Reading substitutions in a minibinder against an RHS repeat protein

The target is an RHS repeat-associated core domain-containing protein from Dictyobacter kobayashii, possibly a single domain of it: MILYSHHPSTNAGQLSGMAFGGTALPTKVPTPTFSTRLSYDGIQRPVTSTATRSGTTFWSQTRTYNNVGNVINLNTTVPTTTNGTKTDSQSFCYDDLNRLVWSGNTGTPTGDNHCGLAPNGTTVGAYQQSYSYDALNRLTNGPSGSET

The starting binder is a helical protein of 93 residues: SNKRQYLALLSVIKNQIKDKELREELQKVIDKYRGGISDDEFADDAKELLKKAAKSDSEAIRLRMISFGANVVFNSNDEEFKGDILQFIYDLA

Backbone model:
């Protein structure tokens, strides 16, 4: 329940959407400014999220997971930019200790057992990054202190 | 459950930022989150990061901050906070 809210018994027991400023949930505000929608996979993890304002979707995101629940693909689309639709197709890889070892929106994921599908369709700035750790589980290269 | 996802998103954003102040801010949030910050402290940090991302000229940084903000919204139980974050994500787009 902490990660999910249920609609009443008529709604399959998972949060499928929220409205802000509307009458659905909560009912104290007269008109929703924003709303979100969620969908879930077969073991109740969020897969697709969208956000709309006044009926116009301005953001959507799709996630996939490995068997231990780490996100391995994260695809984000913004359809309302001044330059048209923009997409960021991210993939993540983990090691056998479930630590992040690779992320990127282009290139070939590199890791032990927990890589997402290769990024596809990215229309924003490209990146790839590998990560390594010392014996104390501290990041030794990449974004926390390394600039190579 | 969502901690690895947040750390991955913040780490990617930090690595691509050239603004020293924003990079240091992101590093502080990464360090706090690894150390187990409160939900209220995380919410405050998330708001500040999103406000600073609005000053970025980089579309890639804006999109990655939108991805971060969306994860914050889906994991929060504070409805006023969720509304504020959604407004900020909309303004980034």
């Amino acid at each position: 329940m902490i990660l999910y809210s249920h609609h009443p018994s008529t709604n399959a027991g998972q949060l499928s959407g929220m409205a802000f400023g509307g009458t659905a949930l909560p009912t104290k505000v007269p008109t929703p400014t924003f709303s979100t929608r969620l969908s879930y996979d077969g073991i109740q993890r969020p897969v697709t999220s969208t956000a709309t304002r006044s009926g116009t979707t301005f953001w959507s995101q799709t996630r996939t997971y490995n068997n231990v629940g780490n996100v391995i693909n994260l695809n984000t689309t913004v359809p309302t930019t001044t330059n048209g639709t923009k997409t960021d197709s991210q993939s993540f890889c983990y090691d056998d200790l479930n630590r992040l070892v690779w992320s990127g929106n282009t290139g070939t994921p590199t890791g032990d057992n927990h890589c997402g599908l290769a990024p596809n369709g990215t229309t924003v700035g490209a990146y790839q990054q590998s990560y390594s750790y010392d014996a104390l589980n501290r990041l030794t290269n990449g974004p926390s202190g390394s600039e190579t | 459950s969502n901690k690895r996802q947040y750390l991955a998103l913040l780490s990617v954003i930090k690595n691509q930022i050239k603004d020293k102040e924003l990079r240091e801010e992101l590093q502080k949030v990464i360090d706090k989150y690894r150390g187990g910050i409160s939900d209220d402290e995380f919410a405050d940090d998330a708001k500040e990061l999103l406000k600073k991302a609005a000053k970025s000229d980089s579309e890639a940084i804006r999109l990655r901050m939108i991805s971060f903000g969306a994860n914050v919204v889906f994991n929060s139980n504070d409805e006023e906070f969720k509304g504020d974050i959604l407004q900020f994500i909309y303004d980034l787009a």

The site is built mostly of strands. Binder helix 1 lies against the target's F92, L100 and Y127, helix 4 crosses its W59, R63 and D88, and helix 5 meets its F34 and F58. All structures and changes in binding here come from computation, not measurement. Each mutant is made from the working design, the best so far, and compared with it.

The first mutant combines S1F, A60Y, L86W and Q87L. S1 has no steady contact, A60 grazes target V124 and G125, L86 packs on target F20, F34 and T36, and Q87 also meets F34. Once these substitutions are made, the predicted interaction is undermined. No reliable pose emerges, so no residue can be singled out, and the starting design stays.

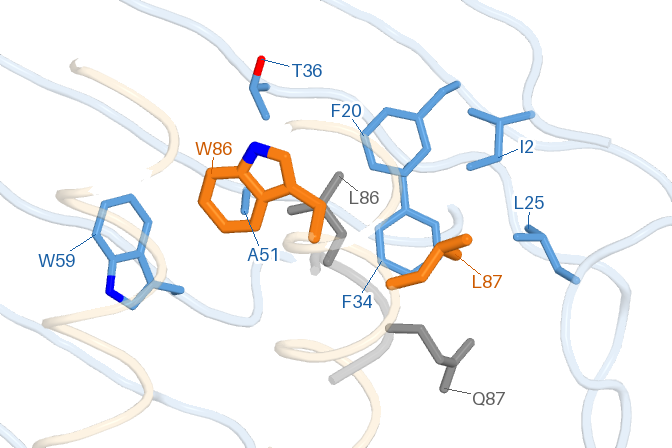
L86W and Q87L near target F20, F34 and T36, with old side chains gray, new ones orange and target residues blue. Here and below, any dashes link polar atoms that lie close in one sampled model; the text counts only contacts that most of the models share.

N15S shortens a helix 1 residue that hydrogen-bonds to target Q129 and packs on P143. In the model, it seems to leave complex formation unaffected. Serine touches both partners without the hydrogen bond, suggesting that this bond contributes little. The substitution is not kept.

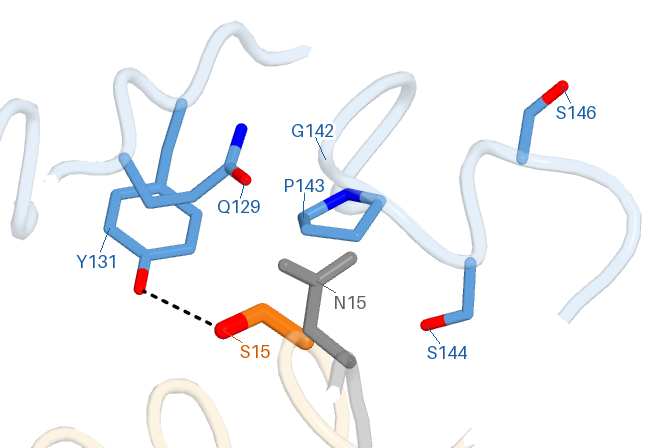
N15S beside target Q129, Y131 and P143.

N71D charges a helix 4 residue that hydrogen-bonds to target R63. Where it is made, predicted affinity is preserved. Aspartate forms a salt bridge with R63, but R4 loses its bond to the target's N98 backbone and A8 leaves target F92. Gain and losses may cancel, and N71 stays.

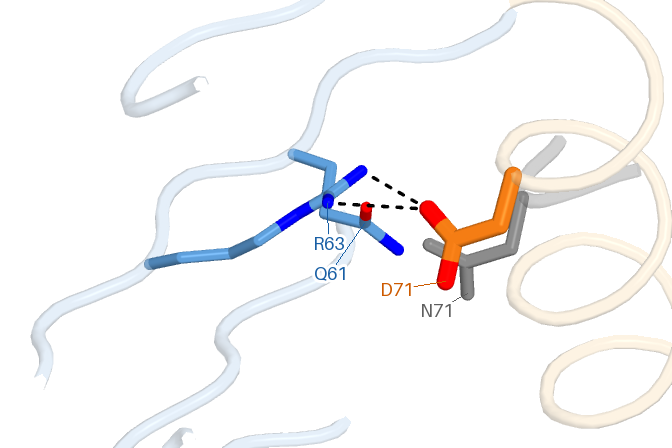
N71D with target Q61 and R63.

A8M lengthens a helix 1 residue resting on target F92 and L100. This mutant's computed binding is far stronger than the starting design's. Methionine keeps both partners, and its flexible, nonpolar chain probably fills space that alanine left empty. The pose shifts, bringing V12 onto target S103 and the S67 backbone into a hydrogen bond with target Q61, while helix 5 loses target F20. This becomes the working design.

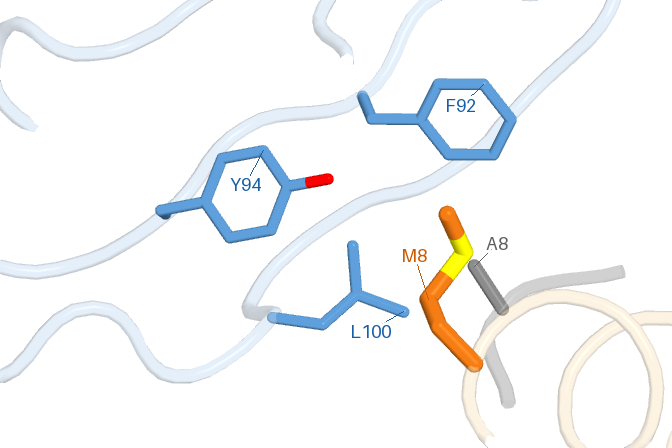
A8M among target F92, Y94 and L100.

L9H alters the neighboring residue, which packs on target L74. Once it is made, the modelled interaction is undermined. Histidine only brushes L74, the pose moves, and S67 loses its bond to target Q61. A polar ring is probably a poor partner for this aliphatic spot, and L9 stays.

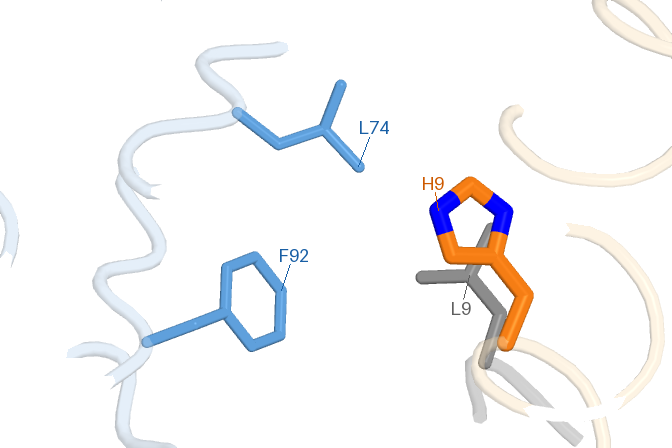
L9H near target L74 and F92.

A93L enlarges the binder's C-terminal residue, which lies just within reach of target F58, V78, T80 and T81. Relative to the working design, it is predicted to favor complex formation. Leucine packs on V78, plausibly burying nonpolar surface that alanine could hardly cover. S67 trades its bonds with target Q61 and T76 for one with W59, and N71 bonds to target Q61. A93L joins A8M in the working design.

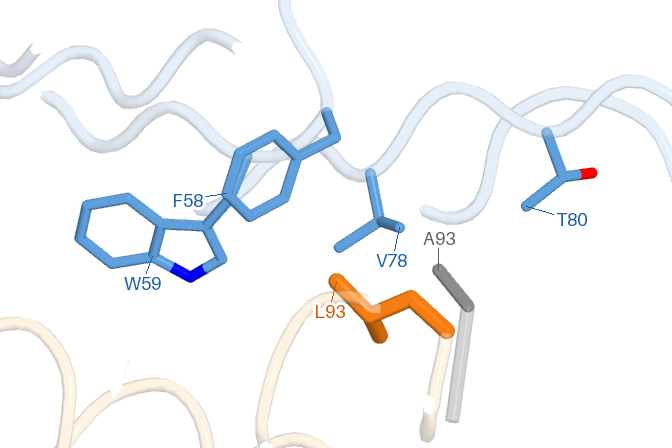
A93L with target F58, W59, V78 and T80.

R4Y, S67L, F74W and K82I come together. R4 hydrogen-bonds to target N70 and the N98 backbone, S67 bonds to target W59, F74 lies on target T36, L38, S49, T50 and W59, and K82 scarcely meets the target. With these substitutions, predicted affinity falls steeply. The bonds made by R4 and S67 vanish, tryptophan reaches toward target P46, V47 and T48, and isoleucine finds target F20. In the shifted pose, helix 1 loses contacts with target S103, Y127 and P143. Lost bonds and added bulk may both contribute, and the set is discarded.

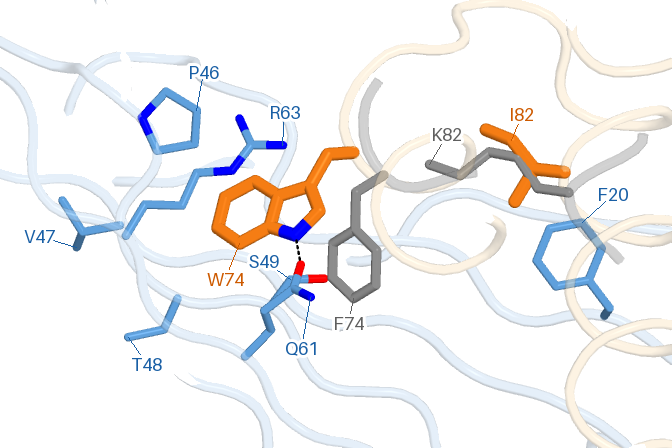
F74W and K82I near target F20, P46, V47, T48 and R63, with the old binder laid onto the new pose.

F74Y adds just a hydroxyl to the ring lying on that patch around target L38. The mutant's computed binding is weaker than the working design's. Tyrosine gives up target T36 and T50 and touches R63, while the hydrogen bonds of R4 disappear. The hydroxyl may be hard to accommodate without moving the ring, and the substitution is dropped.

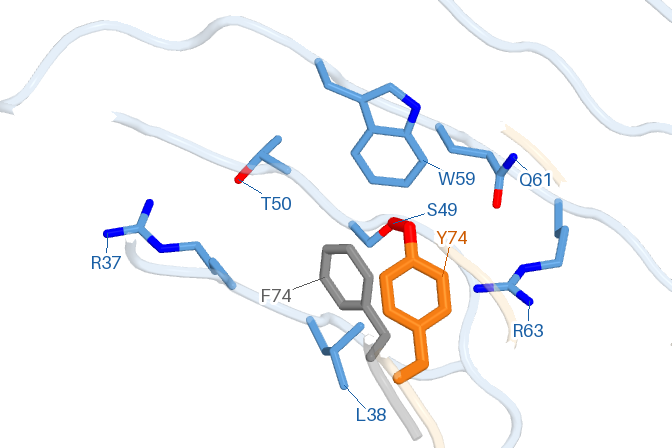
F74Y among target L38, S49, T50, W59 and R63.

Q87E puts a charge on a helix 5 residue that packs on target F34. Once it is made, the predicted interaction is preserved. Glutamate packs there too, so the contact probably depends on the carbon chain the two residues share. Q87 stays.

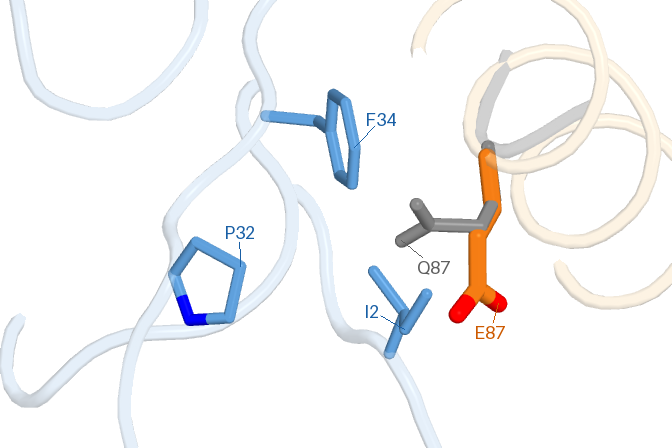
Q87E beside target P32 and F34.

A60G, I66L, S67M and A70L all lie in helix 4. A60 rests on target G125, while at target W59, I66 grazes the ring, S67 hydrogen-bonds and A70 packs. Together the substitutions seem to disfavor complex formation in the model. L70 keeps W59, but the other new residues make faint contact or none, and N71 loses its bond to target Q61. Glycine may also loosen the helix, though the causes cannot be separated. None is kept.

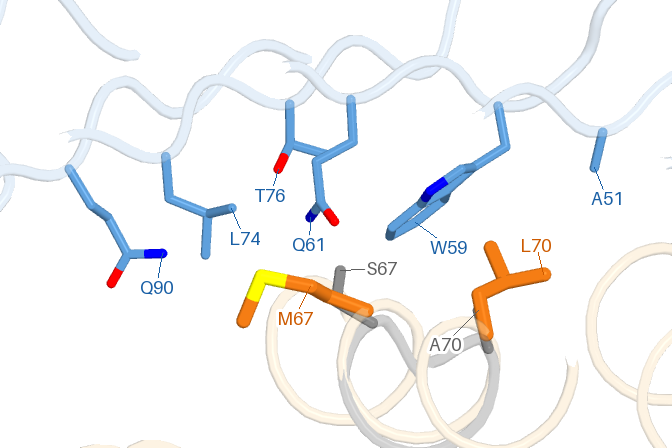
S67M and A70L near target W59, Q61 and T76.

The next mutant carries L9I, Q16E, A60F and A70T. The old residues meet target L74 (lightly), Y127, G125 and W59, respectively. Where these substitutions are made, predicted affinity drops sharply. Isoleucine loses L74, threonine keeps W59, and both E16 and F60 lie on Y127. The pose shifts, pulling Q5 off target V71 and V12 off target S103. A large ring in place of A60 could be prying the surfaces apart, but it is not tested alone. The working design stands.

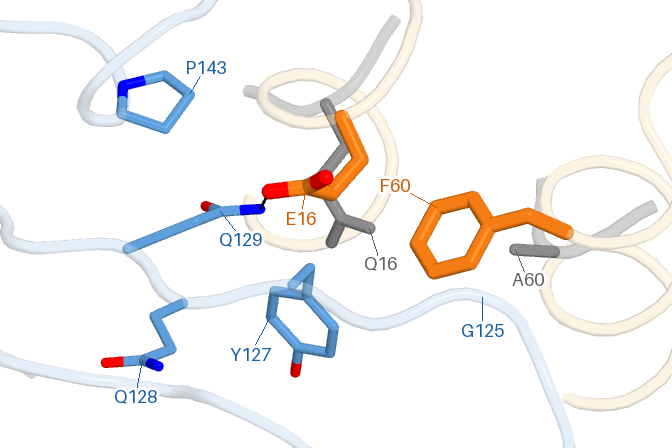
Q16E and A60F around target G125 and Y127.

A60P changes only the alanine resting on target G125. This mutant's modelled binding is on par with the working design's. Proline makes the same contact, probably tolerated because it is compact and sits near the start of the helix, where it disrupts least. A60 stays.

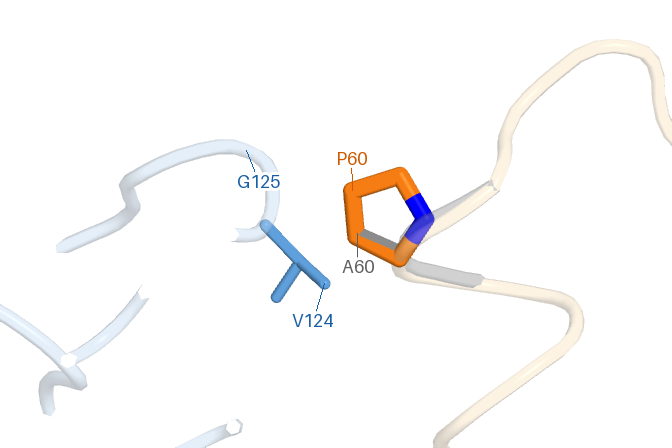
A60P against target V124 and G125.

L86T replaces a helix 5 leucine that now packs on target F34. Once it is made, the predicted interaction is undermined. Threonine keeps F34 and adds target F20, but S67 leaves target W59 and F74 leaves target T50. Its polarity or its shape could be responsible, and it is not adopted.

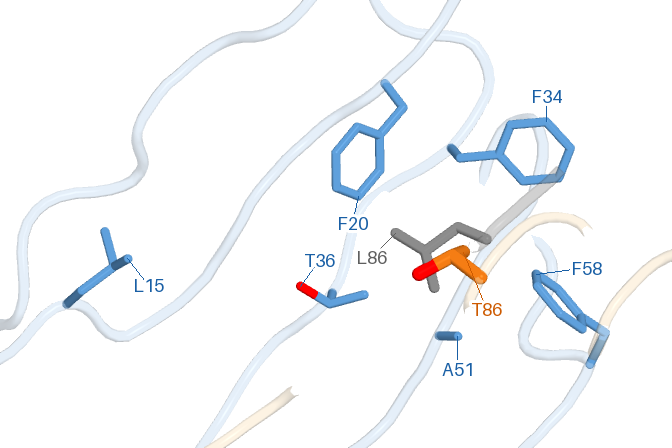
L86T among target F20, F34 and T36.

N15S returns, now with N15 simply packing on target P143. Relative to the working design, it is computed to leave complex formation unaffected. Serine keeps that contact, so the longer side chain appears unnecessary. The working design is unchanged.

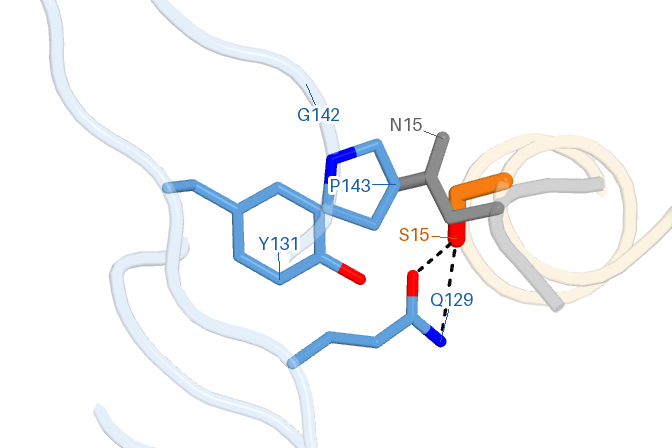
N15S near target Q129, Y131 and P143.

L86I swaps the leucine on target F34 for its isomer. Where it is made, predicted affinity slips. Isoleucine touches target F20, F34 and T36, yet S67 again leaves target W59, and N71 loses target Q61. Polarity cannot explain this result. Threonine and isoleucine both branch at the beta carbon, which suits helices less well and may alter how the binder sits. L86 stays.

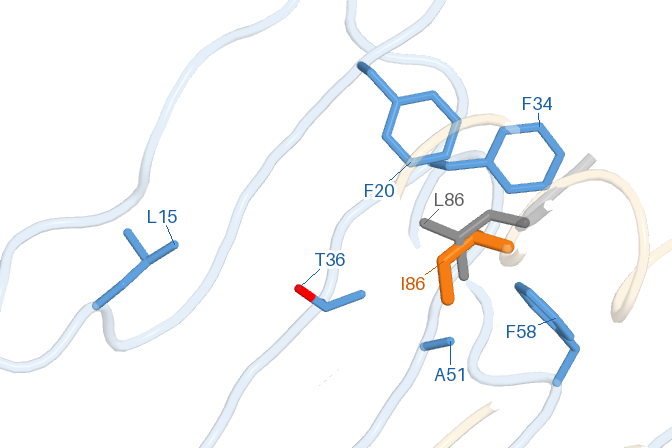
L86I among target F20, F34, T36 and A51.

Q5E, Q27K, A70L and F74M are combined. Q5 hydrogen-bonds to target R63 and packs on V71, Q27 has no steady contact, A70 rests on target W59, and F74 covers the patch around target L38. This mutant's computed binding is stronger than the working design's. E5 forms a salt bridge with R63, L70 stays on W59, and M74 keeps the ring's partners while adding target A51. K27 remains off the interface. Charge pairing and a more adaptable side chain are plausible reasons, but no substitution is isolated, and A70L also appeared in a set that fared worse. All four enter the working design.

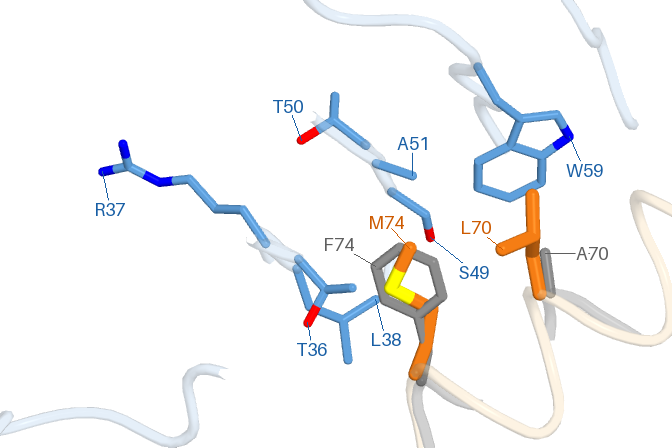
F74M and A70L with target T36, L38, S49, A51 and W59.

N15S is tried on this background, where N15 still packs on target P143. Once it is made, the modelled interaction is preserved. Serine now touches target Q129 and hydrogen-bonds to Y131, again suggesting that the details of this contact matter little. N15 stays.

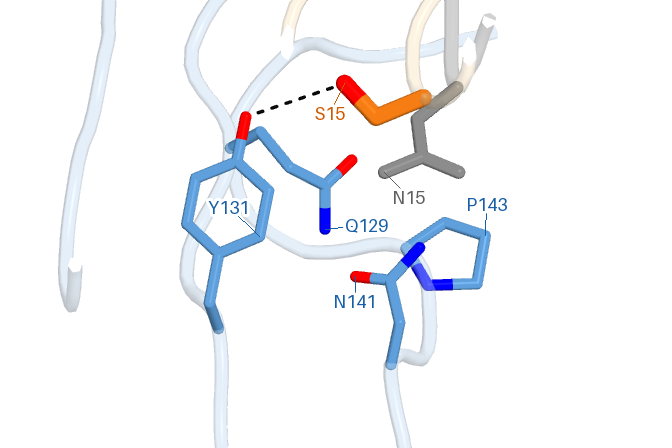
N15S with target Q129, Y131 and P143.

R4I, S67H, E80S and Q87F make up another mutant. R4 bonds to target N70 and N98, S67 bonds to target W59, E80 has no steady contact, and Q87 packs on target F34. Relative to the working design, the set is predicted to strongly disfavor complex formation. No trustworthy pose is found, so contacts cannot explain the result, and the set is discarded.

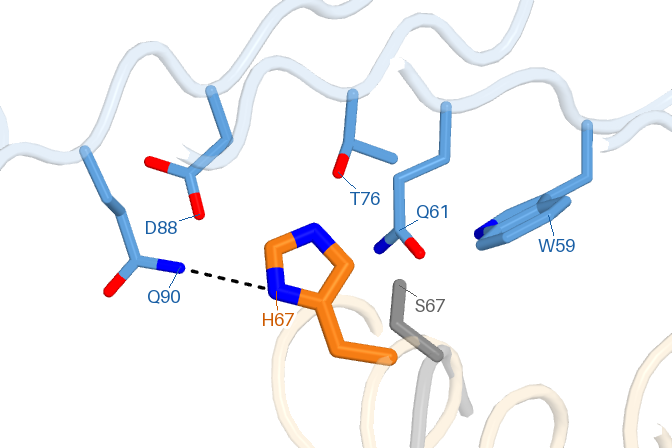
S67H near target W59, Q61, T76 and D88.

The best design overall carries Q5E, A8M, Q27K, A70L, F74M and A93L. It has a confidently modelled interface and is predicted to bind far better than the start: SNKREYLMLLSVIKNQIKDKELREELKKVIDKYRGGISDDEFADDAKELLKKAAKSDSEAIRLRMISFGLNVVMNSNDEEFKGDILQFIYDLL

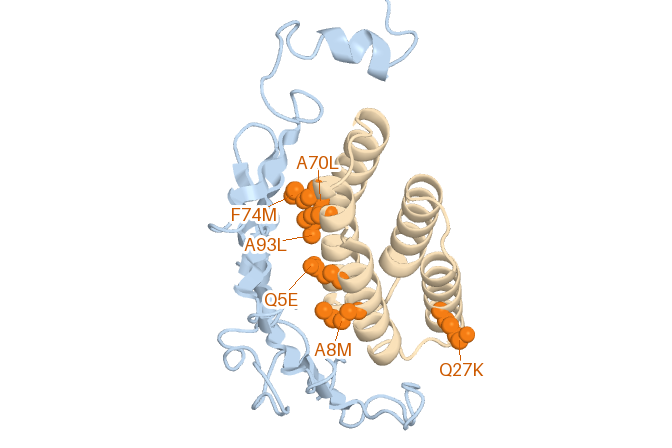
The whole final complex, with the target pale blue, the binder pale orange and side chains that differ from the start as orange spheres.

For this target, the predictions most clearly favor longer nonpolar side chains where alanine falls short: methionine at binder position 8 against target F92 and L100, and leucine at 93 against target V78 and F58. They favor leucine over histidine at 9, and over the beta-branched threonine and isoleucine at 86. At 74 they favor a hydrocarbon ring over tyrosine, while methionine there, leucine at 70 and glutamate at 5 are supported only as part of a group.

Polar contacts complete the modelled interface: R4 with target N70 and N98, E5 and N71 with target R63, R64 with target D88, and S67 with target W59. The packing of Y90 on target F34, R53 and F58 persists but goes untested. Positions 15, 71 and 87 accept the conservative polar swaps tried, without predicted gain. The predictions lean against replacing R4, enlarging S67 or putting an aromatic ring at 60, although each of those warnings rests on mutants with several substitutions.